Side chains at the interface of a minibinder and a pseudouridine synthase

The target is a bacterial pseudouridine synthase, an enzyme that converts uridine in RNA to pseudouridine. The site consists mostly of loops, where numerous arginines lie among acidic and nonpolar side chains.

Target sequence: MSRLILLNKPYGVICQFSGEPGRPTLKDFVAVPGVYAAGRLDTDSEGLLLLTDDGGLQHRITDPRHKLPKTYVVQVEGEPDEAALARLRGGLDLGDFVTRPCEARCISEPDWLWPRDPPVRFRKSVPTSWVEIVLREGKNRQVRRMTAKAGFPTLRLIRVRIGDWSLGGLLPGQWRSEEIAMPAVAAGQRPGPPTGVGRRPRPAGPRGRRP

Starting design, a 94-residue minibinder: MTKLERLKKAVEKFENTNEETFDLDSDELATDAFDFYINVVDDDELYAIFYAAIVDLEEFIGKNLLGDPEAKSKLVDKFYSAIDKYEEKEKEKQ

Computed backbone of the complex, before any changes:
Amino acid sequence: MSRLILLNKPYGVICQFSGEPGRPTLKDFVAVPGVYAAGRLDTDSEGLLLLTDDGGLQHRITDPRHKLPKTYVVQVEGEPDEAALARLRGGLDLGDFVTRPCEARCISEPDWLWPRDPPVRFRKSVPTSWVEIVLREGKNRQVRRMTAKAGFPTLRLIRVRIGDWSLGGLLPGQWRSEEIAMPAVAAGQRPGPPTGVGRRPRPAGPRGRRP
Amino acid sequence: MTKLERLKKAVEKFENTNEETFDLDSDELATDAFDFYINVVDDDELYAIFYAAIVDLEEFIGKNLLGDPEAKSKLVDKFYSAIDKYEEKEKEKQ
Repeated sequence: MSRLILLNKPYGVICQFSGEPGRPTLKDFVAVPGVYAAGRLDTDSEGLLLLTDDGGLQHRITDPRHKLPKTYVVQVEGEPDEAALARLRGGLDLGDFVTRPCEARCISEPDWLWPRDPPVRFRKSVPTSWVEIVLREGKNRQVRRMTAKAGFPTLRLIRVRIGDWSLGGLLPGQWRSEEIAMPAVAAGQRPGPPTGVGRRPRPAGPRGRRP
Repeated sequence: MTKLERLKKAVEKFENTNEETFDLDSDELATDAFDFYINVVDDDELYAIFYAAIVDLEEFIGKNLLGDPEAKSKLVDKFYSAIDKYEEKEKEKQ
């Protein structure tokens, strides 16, 4: 059995177990020995971050070939129309790559959403709106680059789901633990480095950040 | 430390970034610049200037332009220019 931690990462928390004094990190929220992040979330993003004590599970979550869908709820400047949403869905040329097709739709402000600390300030002369985006890729800061390219910059970004795992009522800074059945140890994936002996995830995650 | 001082420090760290520290330095600059833009800037001209710098930073990070020293220098100069403009406008108010 492999341990999976589902954390609602607050805004402003560095997605590492170490950092500089005065900046909150994962250590301030997840005091569970032997777990490390399975993927990343930008410091200025909120929501679902997965952590595990099992390298096989980490690989299943993070390997791009598995193409786990990631669902984001995004507050943007402006009011995207259907043509703008179609551009998001159909692929955007960001210069260094063209985004894959994705799901995007306007939604109302989620009624389950916690207030952000610090609050999002917006220009009173520009309306804001909410978009749900589902990606099966996660290049560095991709959602932010996509909405900016489409003409409606991101003000707030929350990841609410990865695959079949969701926030499920967790408030910012809260986490829950699940046990995940994995294939037999003799499958050659092992590891299993000892959990709880103070090993920390290495900061050497994939190049770039994944939304 | 004020939000302006935090932003200045993040720009200096980013200016001196390398392959080993790039992920953290760029994440801190993106976070501190956006925080300043949202919570401190209160002028439509400054909104436009700081947002343009943030967008350029997002592209720098996303395209992984650390190996292009001219791109880094141009971006750093854009942040210093934005900060200078903010400070000019603050002096004109008082």

Every structure and every effect on binding described here is computed, not measured. Each round is compared with the reference, the best design so far, which at first is the starting design.

1. Problem: What happens when the binder has tyrosine in place of Leu24, glutamine in place of Thr31 and glutamate in place of Leu66? Solution: Predicted affinity decreases, and the reference stands. In its second helix, Leu24 rests against target Ile14, and Thr31 against target Thr43 and Asp44, while the loop residue Leu66 has no steady partner. The variant cannot be placed reliably on the target. Larger side chains may crowd those helix contacts, but no single substitution can be blamed.

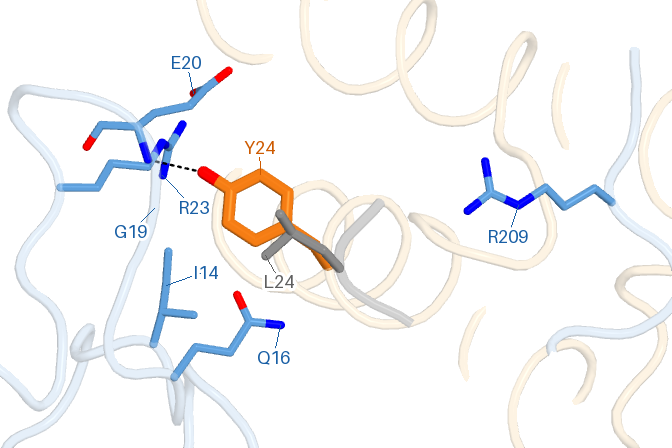
Tyrosine (orange) in place of binder Leu24 (gray), with target residues in blue, including Ile14, Glu20 and Arg23. Here and below, any dashes link polar atoms that lie close in one sampled model; only those that persist from model to model count as bonds in the text.

2. Problem: How does the binder fare with tryptophan in place of Asp23, glutamine in place of Asp32 and tyrosine in place of Asn64? Solution: There is a decrease in predicted affinity, so none is kept. In the reference's second helix, Asp23 grazes target Pro206 and Arg207, and Asp32 forms a salt bridge with target Arg23. Asn64, in a loop, makes no lasting contact. The variant's placement is uncertain, but neutral glutamine cannot form that bridge, which may contribute.

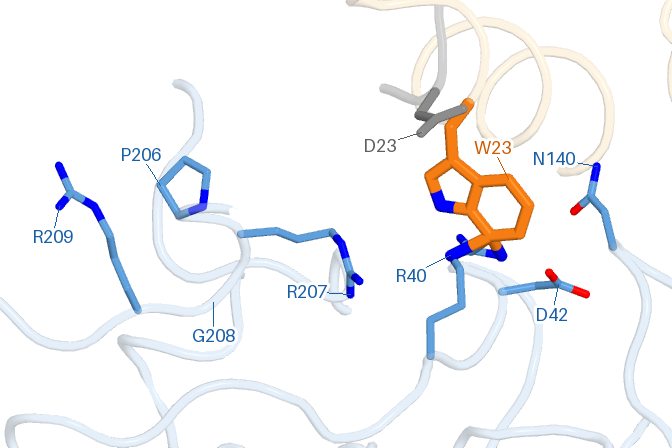
Tryptophan in place of binder Asp23, with target residues including Arg40, Pro206 and Arg207.

3. Problem: What follows from methionine in place of Asp42, in the loop after the binder's second helix? Solution: Predicted affinity increases, and this variant becomes the reference. Aspartate forms a salt bridge with target Arg121, whereas methionine lies against that residue. Arginine has a hydrocarbon stem as well as a charged tip, so a flexible nonpolar partner may serve better than an exposed ion pair. Elsewhere, binder Tyr47 gains a hydrogen bond to target Glu77, while some packing against target Arg141 and Arg144 is lost.

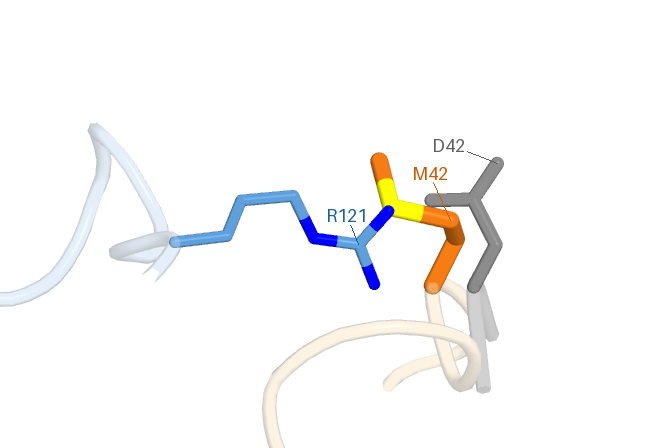
Methionine in place of binder Asp42, beside target Arg121.

4. Problem: What about glutamate in place of Ile38, lysine in place of Tyr47 and aspartate in place of Asn64? Solution: Predicted affinity decreases sharply, and all are dropped. In the reference, Ile38 in the second helix nestles against target Val120, Arg121 and Leu155. Tyr47 in the third meets target Glu77 and Arg123, and Asn64 has no regular partner. No dependable model of the new complex emerges. Plausibly, charged groups pay a price for shedding water where uncharged side chains fit before.

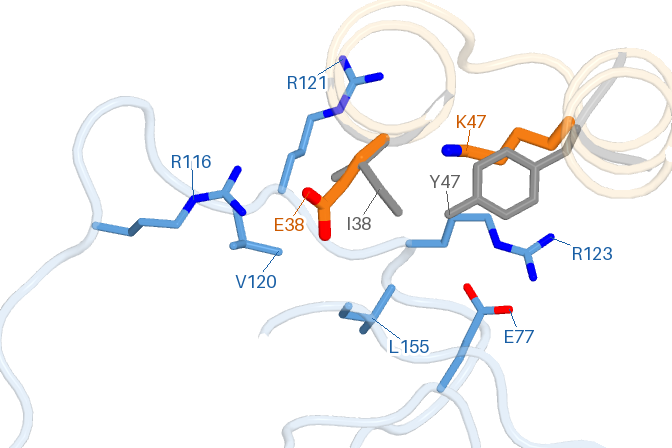
Glutamate in place of binder Ile38 and lysine in place of Tyr47, overlaid on the earlier pose, with target residues including Glu77, Val120, Arg121 and Arg123.

5. Problem: Does glutamine in place of the binder's loop residue Val41 make a difference? Solution: Predicted affinity is essentially unchanged, and the reference stays. The backbone of Val41 hydrogen-bonds to target Arg121, while glutamine makes no persistent contact. The bond from binder Tyr47 to target Glu77 also disappears, which suggests that neither bond is decisive here.

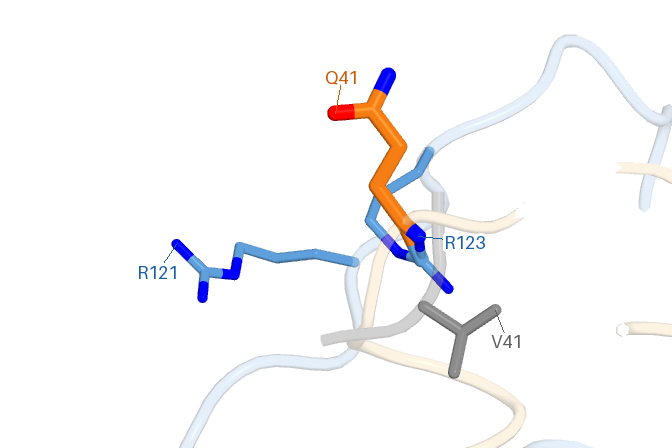
Glutamine in place of binder Val41, with target Arg121 and Arg123.

6. Problem: What does glutamine in place of Phe22 do in the binder's second helix? Solution: It leaves predicted affinity about level and is not retained. Phenylalanine has no stable contact with the target, and glutamine only brushes target Arg209, as befits a peripheral position. Binder Glu58 regains contact with target Arg144, without evident benefit.

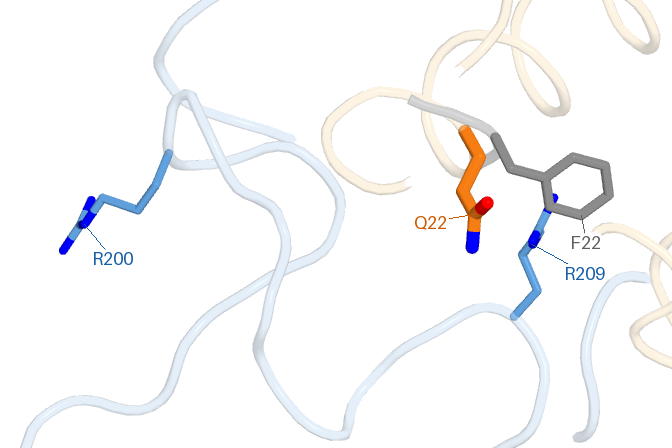
Glutamine in place of binder Phe22, with target Arg200 and Arg209.

7. Problem: What is the effect of asparagine in place of Glu58, in the binder's third helix? Solution: Predicted affinity increases greatly, giving a new reference. Glutamate forms a salt bridge with target Arg141; asparagine stays against that arginine and hydrogen-bonds to it. Meanwhile binder Glu59 gains a salt bridge with target Arg145, and binder Ile61 settles against target Arg141, though contacts with target Thr154 and Gly95 lapse. The shorter, neutral side chain may let this stretch of helix seat better among the arginines.

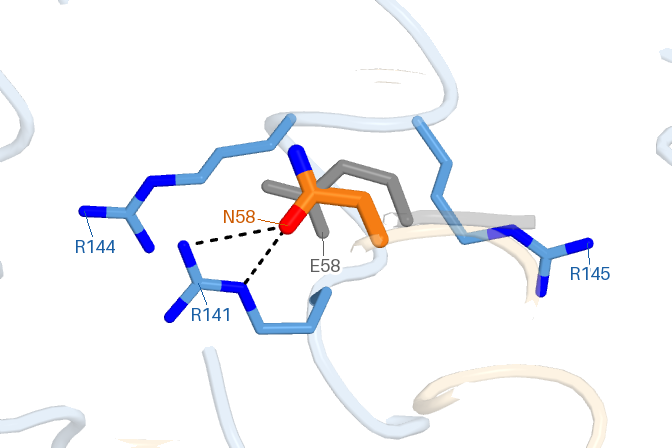
Asparagine in place of binder Glu58, with target Arg141, Arg144 and Arg145.

8. Problem: How does the binder respond to isoleucine in place of Asp32, in its second helix? Solution: Its predicted affinity decreases, so aspartate stays. The salt bridge to target Arg23 is gone, isoleucine finds no steady partner, and the binder adopts a different pose. This ion pair probably helps hold the helix in position, a reading that also fits round 2.

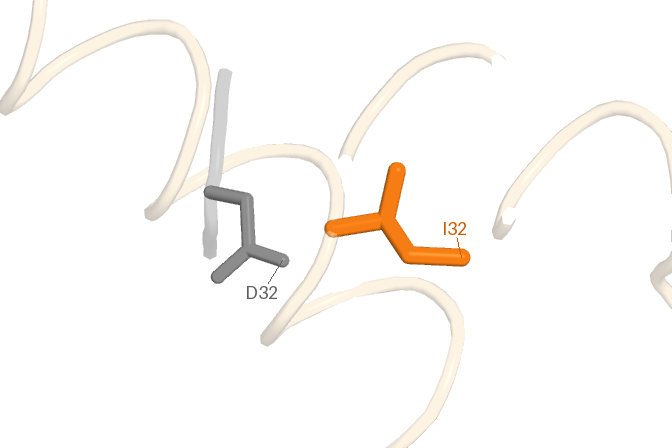
Isoleucine in place of binder Asp32, with the old binder overlaid on the new pose and no target residue near enough to draw.

9. Problem: What comes of glutamine in place of Glu59, in the binder's third helix? Solution: Little changes in predicted affinity, and the reference holds. The salt bridge to target Arg145 gives way to hydrogen bonds with that arginine and the backbone of target Leu94. Binder Asp44 also gains a salt bridge with target Arg123. These gains may offset the lost charge pair.

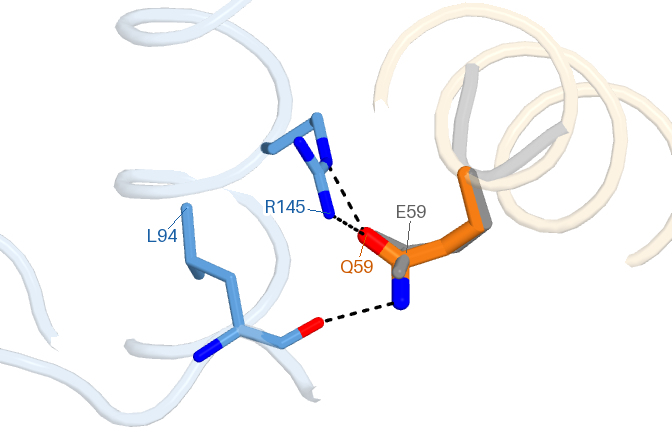
Glutamine in place of binder Glu59, with target Leu94 and Arg145.

10. Problem: And leucine in place of the binder's Phe22? Solution: Predicted affinity stays about the same, and phenylalanine remains. Neither side chain engages the target consistently. With aromatic, polar and aliphatic residues performing alike, this position seems to contribute little.

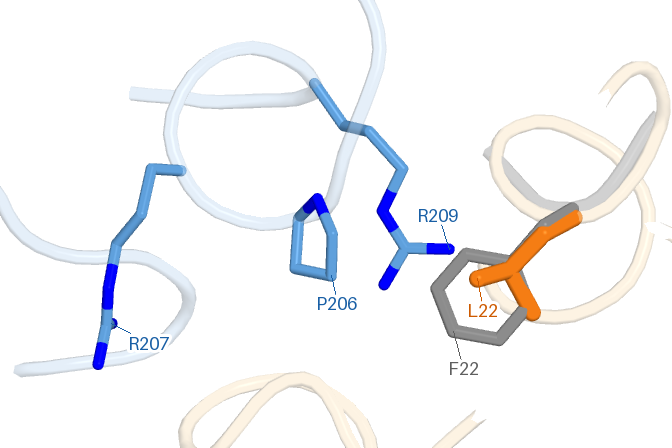
Leucine in place of binder Phe22, with target Pro206, Arg207 and Arg209.

11. Problem: What results from isoleucine in place of Tyr51, in the binder's third helix? Solution: Predicted affinity holds roughly steady, so the reference is kept. Both residues lean on target Pro153, suggesting that nonpolar surface matters more here than a ring or hydroxyl. Other contacts rearrange, including new salt bridges from binder Asp27 to target Arg40 and Arg141, without a net advantage.

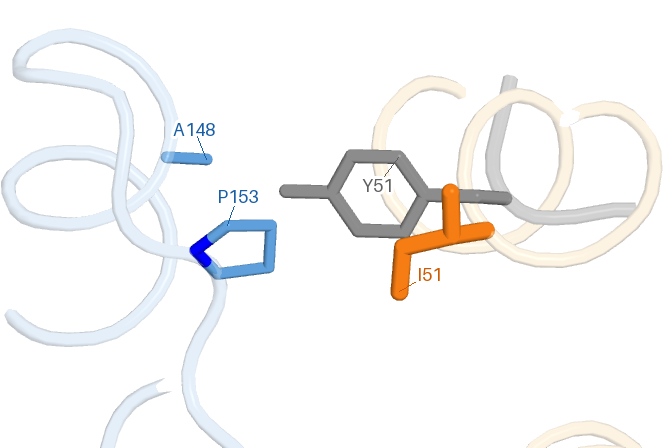
Isoleucine in place of binder Tyr51, with target Ala148 and Pro153.

12. Problem: What if the binder's second helix has isoleucine in place of Phe22, alanine in place of Ile38 and lysine in place of Val40? Solution: A large decrease in predicted affinity follows, and the variant is set aside. Alanine still touches target Arg121, but the backbone hydrogen bond to it is lost. The pose shifts, parting binder Thr31 from target Asp44 as other contacts form. Positions 22 and 40 have no steady target contact before or after. Lost bulk at 38 is a plausible cause, though the other substitutions could disturb the binder's own fold.

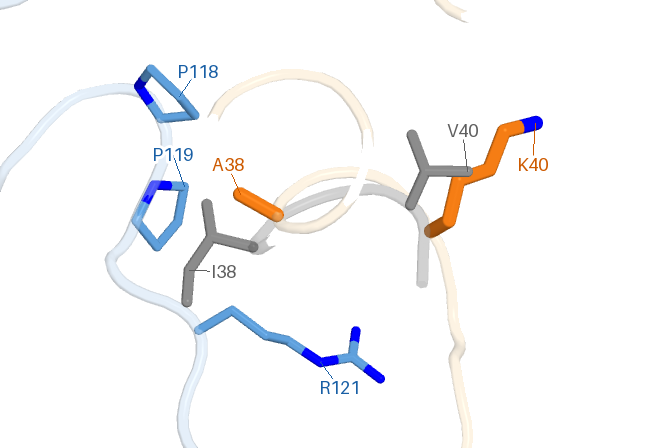
Alanine in place of binder Ile38 and lysine in place of Val40, with the old binder overlaid on the new pose near target Pro118, Pro119 and Arg121.

13. Problem: Where does lysine in place of Gly62, in the third helix, leave the binder? Solution: Predicted affinity decreases steeply, and glycine is kept. Gly62 lies just within reach of target Asp96, Asn140 and Arg145, and the lysine variant has no trustworthy docked position. There may be too little room for a long side chain, and its positive charge may be repelled by target Arg145.

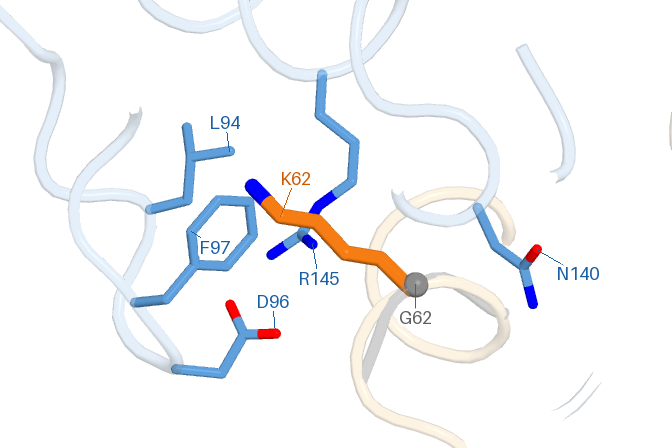
Lysine in place of binder Gly62, overlaid on the earlier pose, with target residues including Asp96, Asn140 and Arg145.

14. Problem: What do tyrosine in place of Lys3, tryptophan in place of Tyr37 and leucine in place of Ile38 do together? Solution: Predicted affinity increases, and the variant becomes the reference. In the binder's second helix, Tyr37 only skims target Glu77 and Arg121, and Ile38 contacts Arg121; their replacements both press against target Leu155. The pose shifts, bringing binder Phe34 and Asp35 onto target Tyr11, the aspartate with a hydrogen bond. In the first helix, Tyr3 grazes target Pro118, whereas lysine has no steady partner. Better nonpolar packing may explain the gain, but the credit belongs to the set.

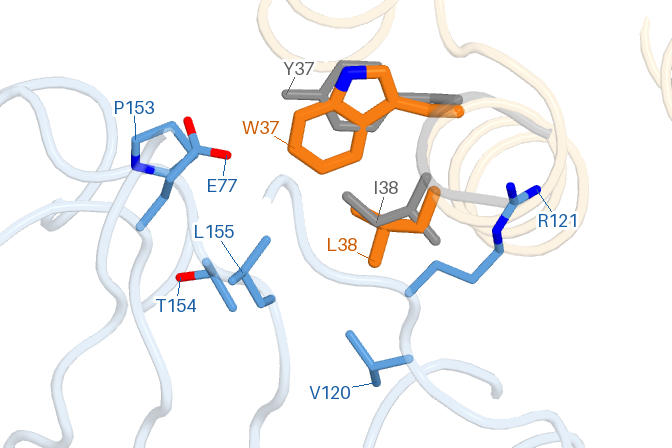
Leucine in place of binder Ile38 and tryptophan in place of Tyr37, with target residues including Val120, Arg121 and Leu155.

15. Problem: What happens with arginine in place of Glu28, isoleucine in place of Leu38 and serine in place of Asn39, all in the binder's second helix? Solution: Predicted affinity hardly moves, and the reference stands. Glu28 pairs with target Arg23 while lying near the like-charged target Glu20. Arginine reverses this, trading one attraction and repulsion for another. Position 38 moves from target Leu155 to Val120, serine preserves the backbone hydrogen bond to target Arg121, and binder Phe34 leaves target Tyr11. These exchanges may roughly cancel.

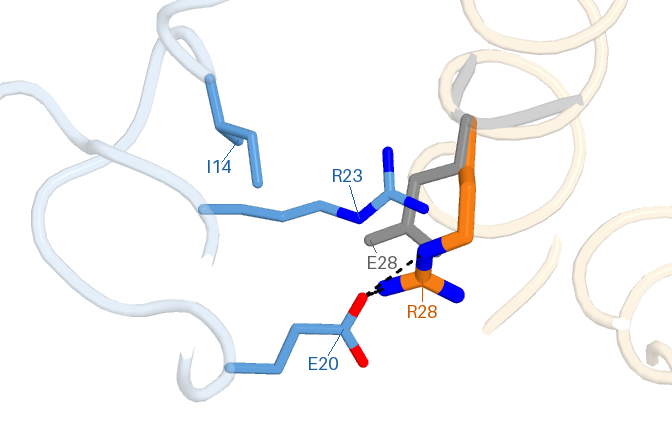
Arginine in place of binder Glu28, with target Ile14, Glu20 and Arg23.

The best design overall is the reference from round 14. It carries Tyr3, Trp37, Leu38, Met42 and Asn58, its modelled interface is confident, and its predicted affinity is far above that of the start.

Final design: MTYLERLKKAVEKFENTNEETFDLDSDELATDAFDFWLNVVMDDELYAIFYAAIVDLNEFIGKNLLGDPEAKSKLVDKFYSAIDKYEEKEKEKQ

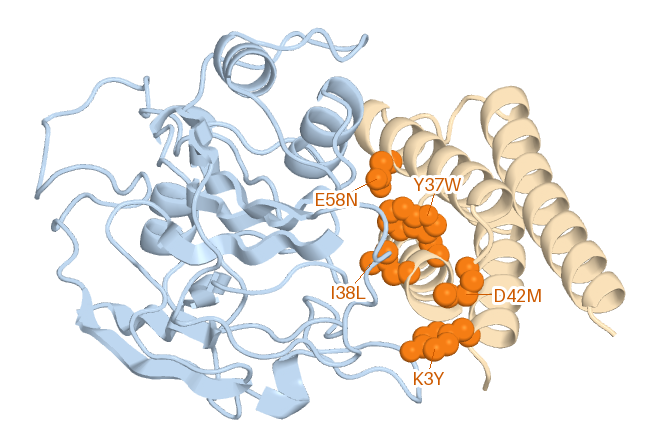
The final complex, with the target pale blue, the binder pale orange and the side chains that differ from the start as orange spheres.

What, then, does this target want? Along the binder's second helix, the predictions favor aspartate at 32, facing target Arg23, and substantial nonpolar side chains at 34, 37 and 38, around target Leu155 and Tyr11. Binder Leu24, Asp27 and Thr31 cover target Ile14 and Thr43. Of these positions, only 32 is tested alone. In the following loop, methionine at 42 is favored over aspartate against target Arg121.

Along the third helix, the best model keeps Tyr47 against target Glu77 and Arg123. The predictions accept tyrosine or isoleucine at 51 and glutamate or glutamine at 59, and they strongly prefer asparagine to glutamate at 58, beside target Arg141. They disfavor lysine in place of Gly62, loss of the acid at 32, and the tested combinations that enlarge 24 and 31 or put a charged or tiny side chain at 38. Although the site is rich in arginine, they favor choosing a partner for each arginine separately, whether an acid, a neutral amide or a nonpolar chain.